The target is the SWIRM domain of lysine-specific histone demethylase 1 homolog 2 from Arabidopsis thaliana.

Target sequence: EKETETEALIALSVGFPIDELLEEEIRAGVVRELGGKEQNDYIVVRNHIVARWRGNVGIWLLKDQIRETVSSDFEHLISAAYDFLLFNGYINFGVSPLFAPY

Starting antibody Fv, numbered sequentially along each chain: VH: EVQLVQSGAEVKKPGASVKVSCKASGYDFDENFIHWVRQAPGQGLEWIGYILPEVSDKTYRRKFQGRVTMTADTSTSTVYMELSSLRSEDTAVYYCARSGGSPGRLHVFFYWGQGTLVTVSS VL: DVQVTQSPSSLSASVGDRVTITCRSSQSVKNRFGRDLLSWYLHKPGKAPQLLIYEASKRHSGVPDRFSGSGSGTDFTLTISSLQPEDFATYYCQQGVQFDNTFGQGTKVEIK

Computed backbone of the complex, before any changes:
Amino acid sequence: EKETETEALIALSVGFPIDELLEEEIRAGVVRELGGKEQNDYIVVRNHIVARWRGNVGIWLLKDQIRETVSSDFEHLISAAYDFLLFNGYINFGVSPLFAPY
Amino acid sequence: EVQLVQSGAEVKKPGASVKVSCKASGYDFDENFIHWVRQAPGQGLEWIGYILPEVSDKTYRRKFQGRVTMTADTSTSTVYMELSSLRSEDTAVYYCARSGGSPGRLHVFFYWGQGTLVTVSS
Amino acid sequence: DVQVTQSPSSLSASVGDRVTITCRSSQSVKNRFGRDLLSWYLHKPGKAPQLLIYEASKRHSGVPDRFSGSGSGTDFTLTISSLQPEDFATYYCQQGVQFDNTFGQGTKVEIK
């Protein structure tokens, strides 16, 4: 909870609104229904991924690393958030997969 | 000179599995995103999923989740797509495709394999 | 969800004709860098699809000058300025915002 709030502030610092989706996220269909629990859970996962990337830029952030710190119940949300962030250049920008931690 | 060469046509019975290979070649320092796309007879193109072979990151389209598995053998530059619990609706030509390496191009399919016909019939 | 719809579904044309195919997206396909994530592919039976145009108007390496793409945001056009015998094929647009519904339904260009 306190870590979740800290991560939300980190995500805000790079352009993600507190407790909201970007218009790009809505267009990408990252959640099935807006305004519900799924959206709130997605935002927590998205902010976590952004915070993890910000904490170690220059090393490829793996989807498996997120799985280590996020419940497997959220697997769909992990994939939705990670793929959105990756494909839109919010994470791993300028880093080759050859520079992954493993 | 990027080339994607796929395995040959398959005929399968309902309920079986099929594993299609896609061997990549060509000079490229960047990591390859390999996507799979299929086309059923009389239908358009349908995306199945991707794998990033170097780190084995993958995402499957929800409709295929639980039936599709993508794997890679980086030593031979080969990607595999396995589709299980086959039904007649899975009859299609299956393509592998390589996308670009930068944001905004990771889903643009610059290079395609020749296709693998999978026929599912009783 | 983003939906792309092509028009027409099919057309008949002769060698030398100018052919125009449209693709409309239900929502903007621009990314955060201002680029239109819209691509065009050519597909012949028994052959792999071929990329023609990406980012709405950028011609892929080796694609003839007669192919051009235009448009921005939600409305896009592929133009073949002078149709050649090898251009009879099905053409697909593709949006890059989400993977579901990524391809349009296709436009078949047939010989008249």

All structures and effects on binding described here are computed predictions rather than laboratory measurements.

The first candidate combines VH substitutions E to L at position 31, K to D at 58 and L to V at 106 with VL Q to W at 98. It is predicted to fall far below the reference, initially the starting design. No reliable binding mode emerges. VL Q98 originally hydrogen-bonds to the backbone of target R27 and A28, where tryptophan may fit poorly, but the four effects cannot be separated.

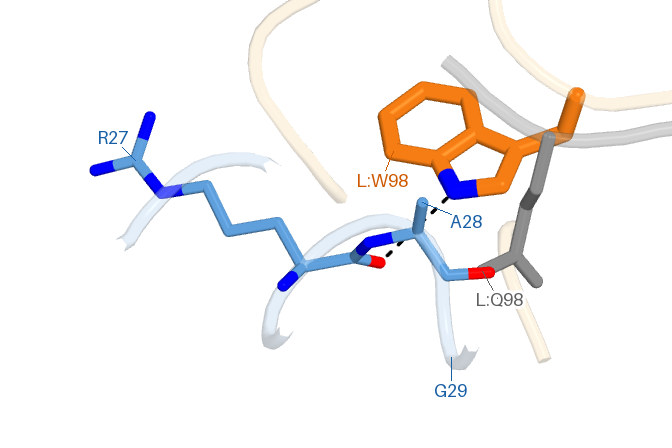
VL Q to W at position 98 with target R27, A28 and G29; close-ups show old side chains in gray, new ones in orange and target residues in blue. Dashes in these pictures mark polar contacts in a single prediction; the description keeps to bonds found in a majority of the models.

The mutant carrying VH V to I at position 55 and VL R to Q at 32 should bind far less avidly than the reference. Its placement is uncertain. In the reference, VH V55 touches target L62, while VL R32 lies against target Y90 and hydrogen-bonds to the backbone of N88 and G89. Glutamine may be too short to do the same.

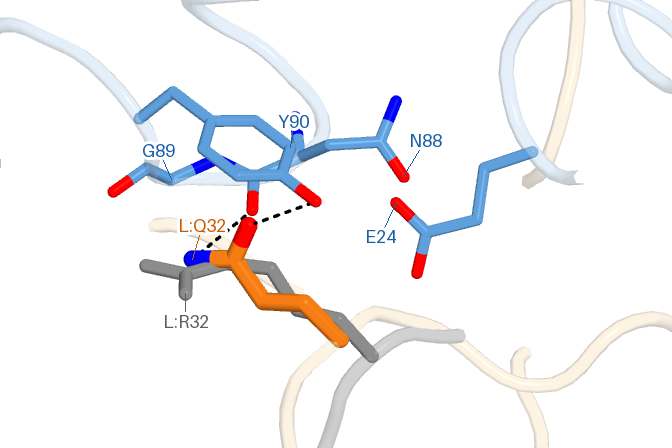
VL R to Q at position 32 with target E24, N88, G89 and Y90.

VH V to T at position 55, with VL F to L at 99 and N to L at 101, produces looser predicted binding. VH T55 still touches target L62, and VL L99 keeps target F87 and adds D83, while VL L101 only grazes F87. The binder shifts, however, and the loss may reflect VH L52 leaving target W60 and VH D57 losing its hydrogen bond to target Y82.

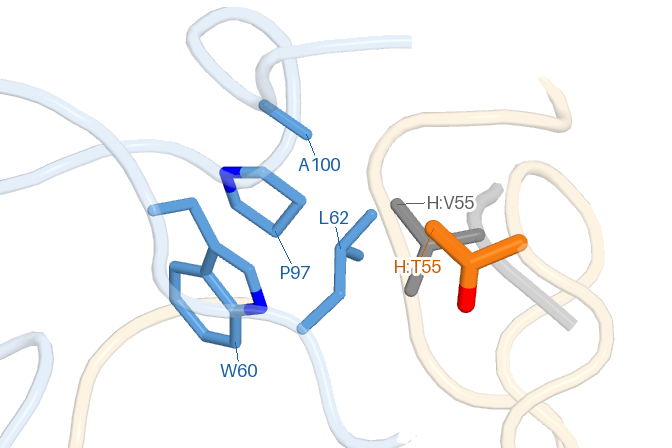
VH V to T at position 55 with target W60, L62, P97 and A100.

A candidate with VH Y to V at position 50 and T to K at 59 is predicted to underperform the reference severely. It cannot be placed reliably. Both original residues hydrogen-bond to target D83, and VH T59 also bonds to target K63. Valine has no hydroxyl to offer the carboxylate, and the new lysine may be repelled by K63.

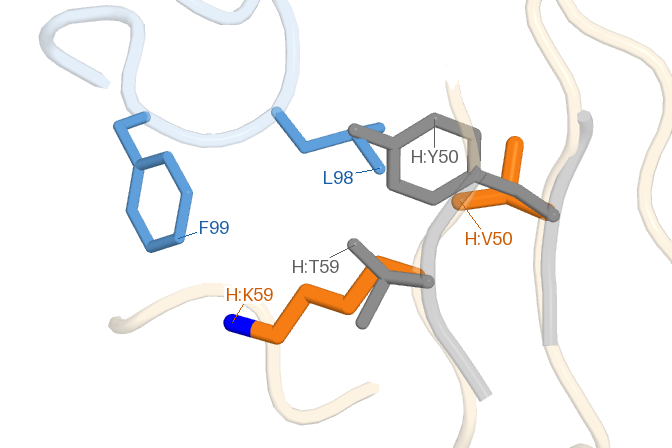
VH Y to V at position 50 and T to K at 59 with target L98 and F99, the old binder overlaid on the new pose.

With VH P to W at position 103 and VL N to Y at 31, Q to N at 98 and F to V at 99, the Fv should bind less avidly. Both new aromatic residues reach target F93, but VL N98 loses the hydrogen bonds to target R27 and A28, and VL V99 exchanges target F87 for D83. The pose moves, breaking the bond from VH Y50 to D83, and these losses apparently outweigh the new packing.

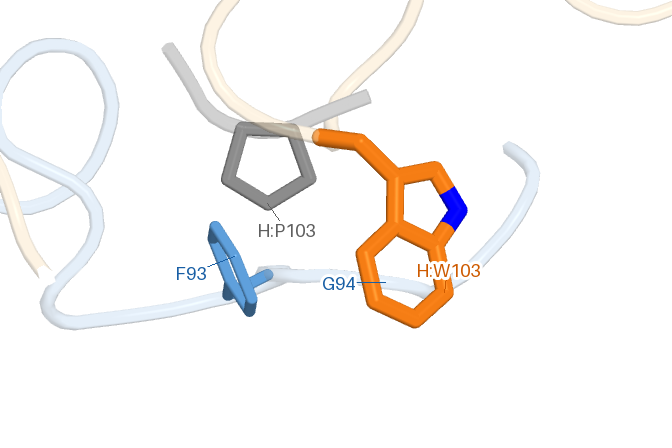
VH P to W at position 103 with target F93 and G94, the old binder overlaid on the new pose.

VH F to R at position 29 and G to H at 104 produce roughly equivalent predicted binding, and the reference is kept. VH F29 rests on target L98 and VH G104 skims target F87, whereas neither replacement makes a persistent contact. The phenylalanine's contact therefore seems dispensable.

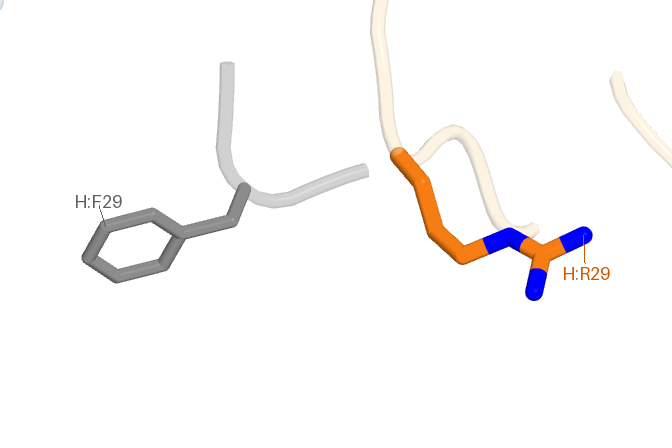
VH F to R at position 29, the old binder overlaid on the new pose, with no target residue near enough to draw.

The VH set V to T at position 55, G to I at 100 and H to G at 107 is expected to underperform the reference. VH T55 retains target L62, and VH I100 stays off the target. Glycine gives up most of the histidine's packing on target F87, a plausible cost, although VH D57 also loses its bond to target Y82.

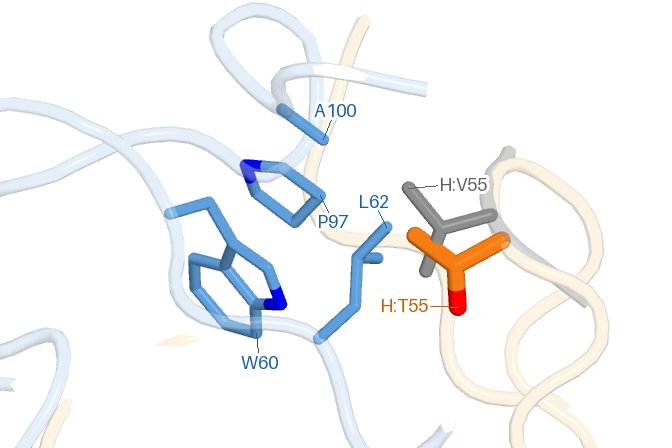
VH V to T at position 55 with target W60, L62, P97 and A100.

The mutant combining VH E to G at position 54 and H to Q at 107 with VL F to L at 99 and D to P at 100 should bind less avidly. VH Q107 and VL L99 both maintain contact with target F87, and the other two positions remain peripheral. VH D57 disengages from target K63, but the contacts offer no clear explanation.

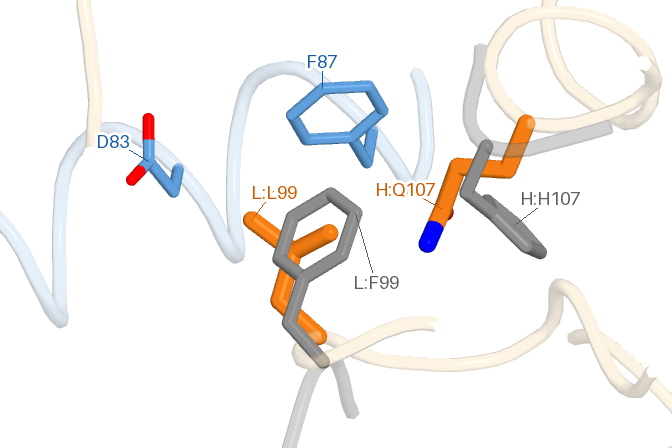
VL F to L at position 99 and VH H to Q at 107 with target D83 and F87.

VH V to L at position 55 and T to D at 59 produce much looser predicted binding. No dependable pose is found. Aspartate would replace a hydrogen-bond partner of target D83 with a like charge, so repulsion is plausible, though the larger leucine beside target L62 may contribute.

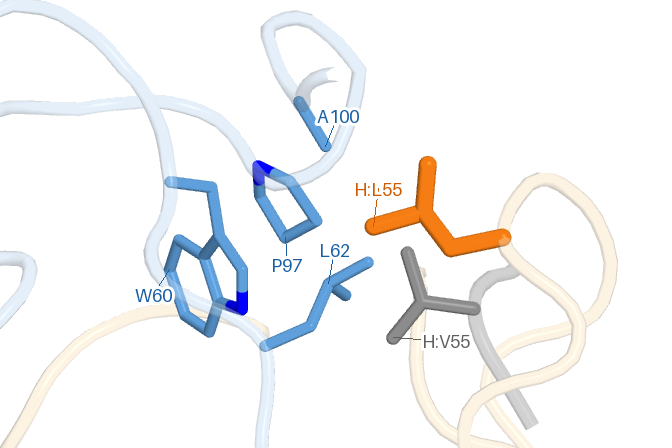
VH V to L at position 55 with target W60, L62, P97 and A100.

The VL pair K to T at position 58 and V to Y at 97 is predicted to roughly match the reference and is not retained. VL position 58 lies outside the interface. The tyrosine preserves valine's packing on target R27 and A28 and adds hydrogen bonds to R27 and the E24 backbone, gains perhaps offset by lost VH contacts with target K63 and L86.

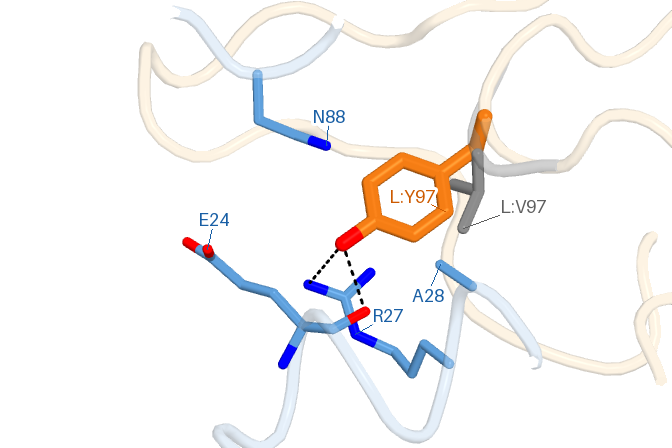
VL V to Y at position 97 with target E24, R27, A28 and N88.

A candidate bearing VH L to F at position 52 and VL Q to F at 27, R to M at 32 and Q to H at 98 should bind far less avidly. Its pose is unresolved. All four original residues touch the target, so the cause is ambiguous, but methionine cannot reproduce the side-chain hydrogen bonds from VL R32 to target N88 and G89.

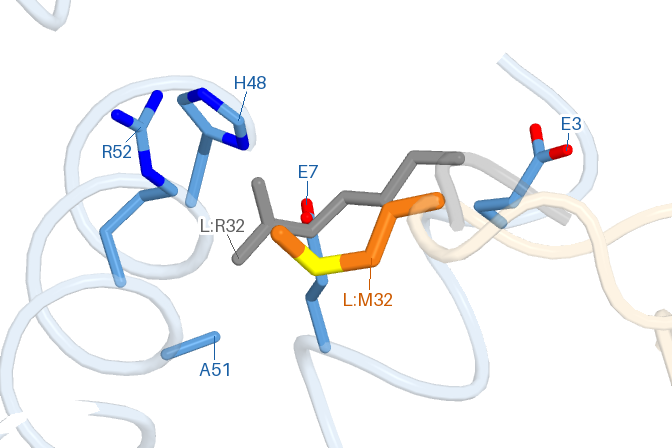
VL R to M at position 32 with target E3, E7, H48, A51 and R52, the old binder overlaid on the new pose.

VH P to V at position 103, with VL V to W at 97 and Q to D at 98, produces looser modelled binding. VH V103 keeps target G89 and F93, and VL W97 extends its packing to target E24. VL D98, however, lets go of target R27 and A28 as the binder shifts, possibly because aspartate is shorter than glutamine and cannot donate a side-chain hydrogen bond.

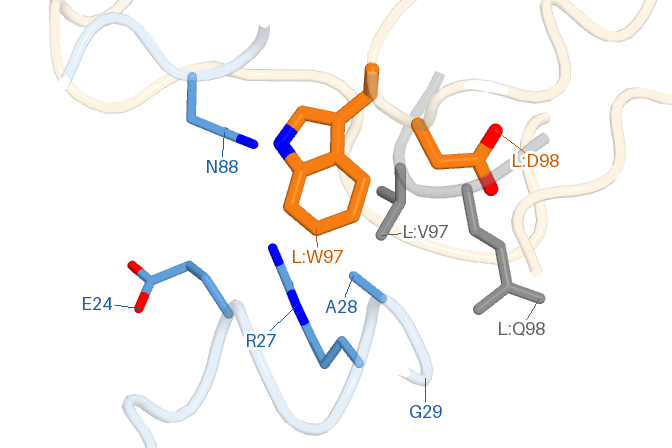
VL V to W at position 97 and Q to D at 98 with target E24, R27, A28, G29 and N88.

The VH pair E to Y at position 54 and G to F at 101 is predicted to outperform the reference. Where glutamate only brushes target P97 and L98, VH Y54 packs against both, and VH F101 reaches target W60 and P97 from a previously idle position. VH E31 also gains a hydrogen bond to target S96. The rings probably help by burying this nonpolar patch, though neither is tested alone. Both are carried into the new reference.

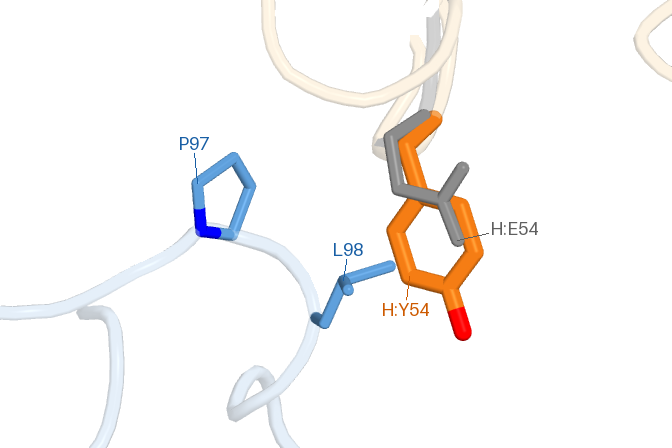
VH E to Y at position 54 with target P97 and L98.

Adding VH L to M at position 106 and VL K to L at 30 and H to A at 60 should make binding more avid still. VH M106 covers target L86 and F87 as leucine does, VL L30 keeps its backbone hydrogen bond to target R27, and VL position 60 remains out of contact. The contacts do not explain the gain, although removing a positive charge near R27 might help. This candidate becomes the reference.

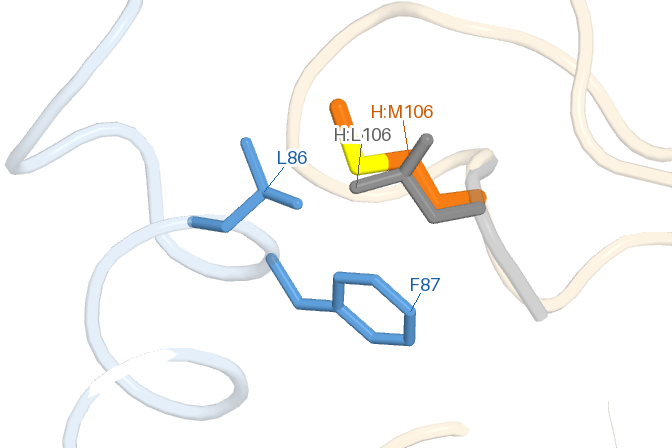
VH L to M at position 106 with target L86 and F87.

VH F to I at position 33 and F to V at 101, with VL V to Y at 97, produce far looser predicted binding. VH I33 no longer reaches target L86 and F87, and VH V101 loses target W60 and P97. VL Y97 adds contact with target E24 and is tolerated in an earlier candidate, which points to the two missing rings as the likelier cause.

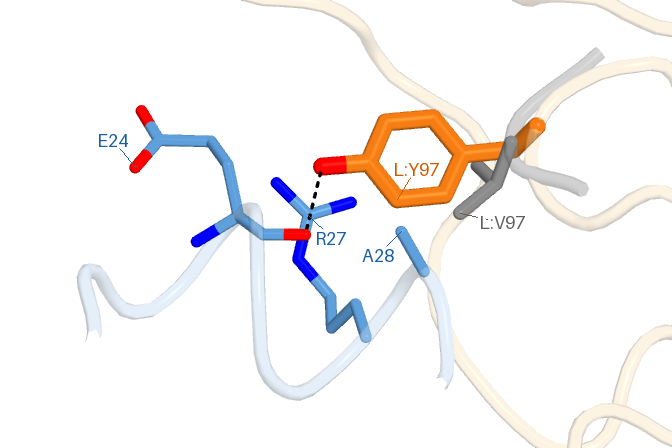
VL V to Y at position 97 with target E24, R27 and A28.

The set of VH V to Y at position 55, K to Q at 58 and T to R at 59 with VL Q to F at 27 is predicted to underperform the reference greatly. VH Y55 gains target P97, VH R59 forms a salt bridge with target D83, and VL F27 stays on target R27. Yet VH positions 58 and 59 both lose their hydrogen bonds to target K63, and VH L52 leaves target W60. The larger residues may disrupt a close fit that a salt bridge cannot replace.

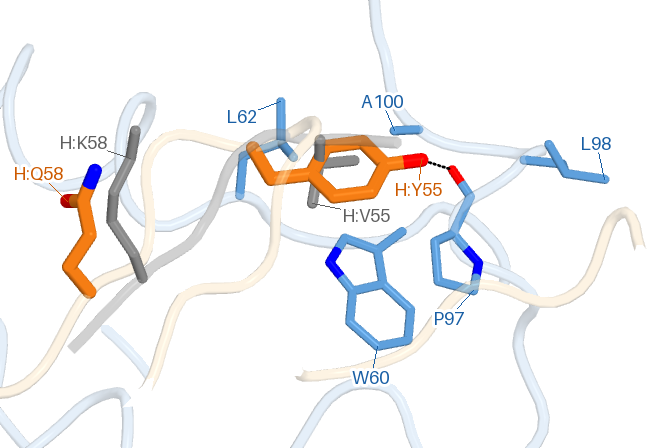
VH V to Y at position 55 and K to Q at 58 with target W60, L62, P97, L98 and A100.

The mutant with VH V to T at position 108 and VL V to F at 97 and Q to A at 98 should bind about as well as the reference, which stands. VH position 108 makes no lasting contact. VL F97 adds packing on target E24, while VL A98 touches target A28 without glutamine's hydrogen bond. That bond thus appears dispensable, at least beside the new ring.

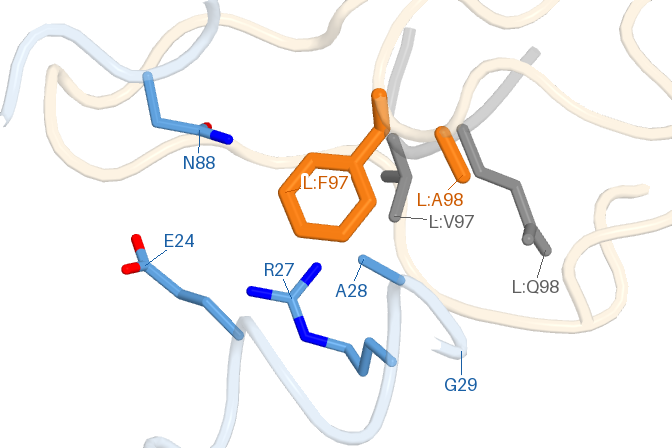
VL V to F at position 97 and Q to A at 98 with target E24, R27, A28, G29 and N88.

VH D to A at position 30, L to N at 52 and G to I at 100 produce looser predicted binding. VH positions 30 and 100 have little or no contact before or after. VH L52 packs against target W60 and P97, which asparagine scarcely reaches, suggesting that a polar amide serves this hydrophobic surface poorly.

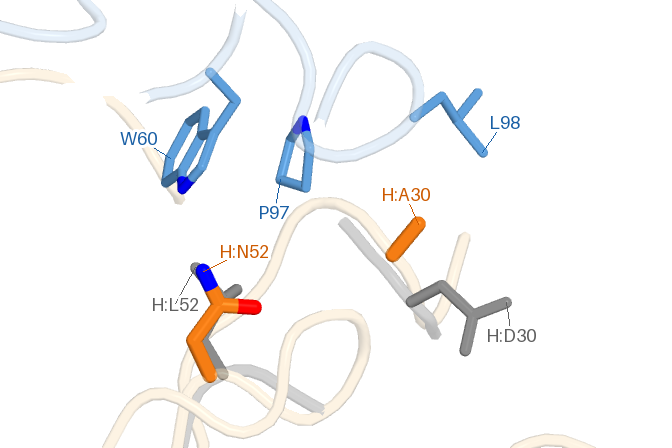
VH L to N at position 52 and D to A at 30 with target W60, P97 and L98.

A candidate combining VH V to T at position 55 and H to L at 107 with VL V to F at 97 and F to L at 99 is predicted to outperform the reference. VH T55 keeps target L62, VH L107 restores a contact with target F87, and VL F97 adds target E24. Where phenylalanine touches only F87, VL L99 nestles among target V30, A80, D83, F84 and F87 and forms a main-chain hydrogen bond with A28. This fuller burial plausibly helps, but VL L99 and VH T55 also occur in poorer candidates, so any benefit seems to depend on context. All four substitutions are kept.

This candidate is the best overall, with predicted binding far stronger than that of the starting design: VH: EVQLVQSGAEVKKPGASVKVSCKASGYDFDENFIHWVRQAPGQGLEWIGYILPYTSDKTYRRKFQGRVTMTADTSTSTVYMELSSLRSEDTAVYYCARSGFSPGRMLVFFYWGQGTLVTVSS VL: DVQVTQSPSSLSASVGDRVTITCRSSQSVLNRFGRDLLSWYLHKPGKAPQLLIYEASKRASGVPDRFSGSGSGTDFTLTISSLQPEDFATYYCQQGFQLDNTFGQGTKVEIK

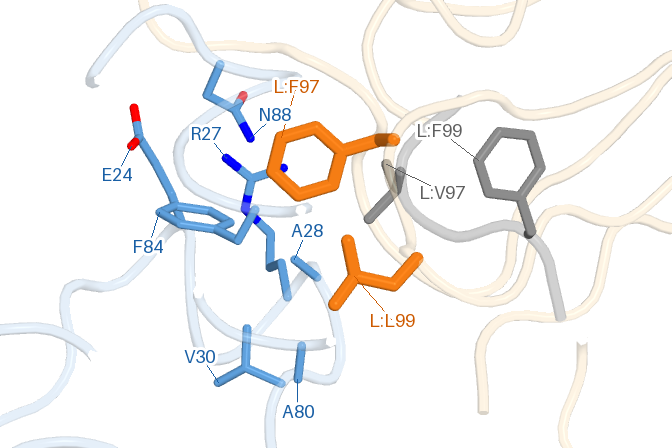
VL F to L at position 99 and V to F at 97 with target E24, R27, A28, V30, A80 and F84, the old binder overlaid on the new pose.



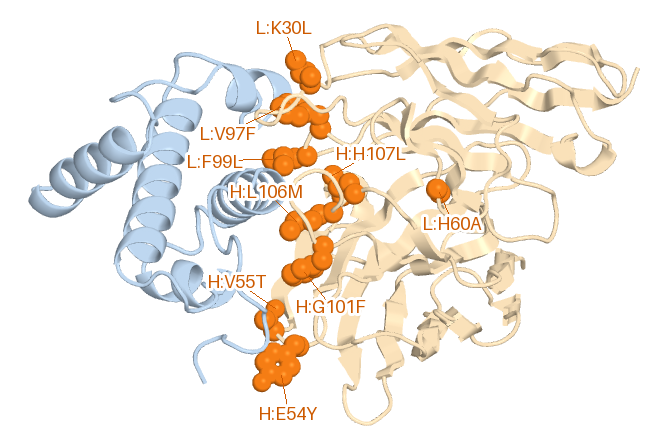
The final complex, with the target in pale blue, the binder in pale orange and side chains that differ from the start as orange spheres.

The predictions favor a binder that covers two hydrophobic regions of this target. Around target W60, P97 and L98, they favor leucine at VH 52 and aromatic rings at VH 54 and 101. Around target L86 and F87, they favor phenylalanine at VH 33, methionine at VH 106 and leucines at VH 107 and VL 99, with a ring at VL 97 against target E24, R27 and A28. These preferences are inferred from substitutions made in groups.

The favored designs also preserve polar anchors: the hydroxyls of VH Y50 and T59 at target D83, the bonds from VH 58 and 59 to target K63, and VL R32 beside target N88 and Y90. The predictions disfavor combinations that put either charge at VH 59, enlarge VH 55, make VH 52 polar, replace VL R32 or remove the rings at VH 33, 50 and 101. At VL 98 they favor keeping glutamine, with alanine the only replacement to appear without a predicted loss.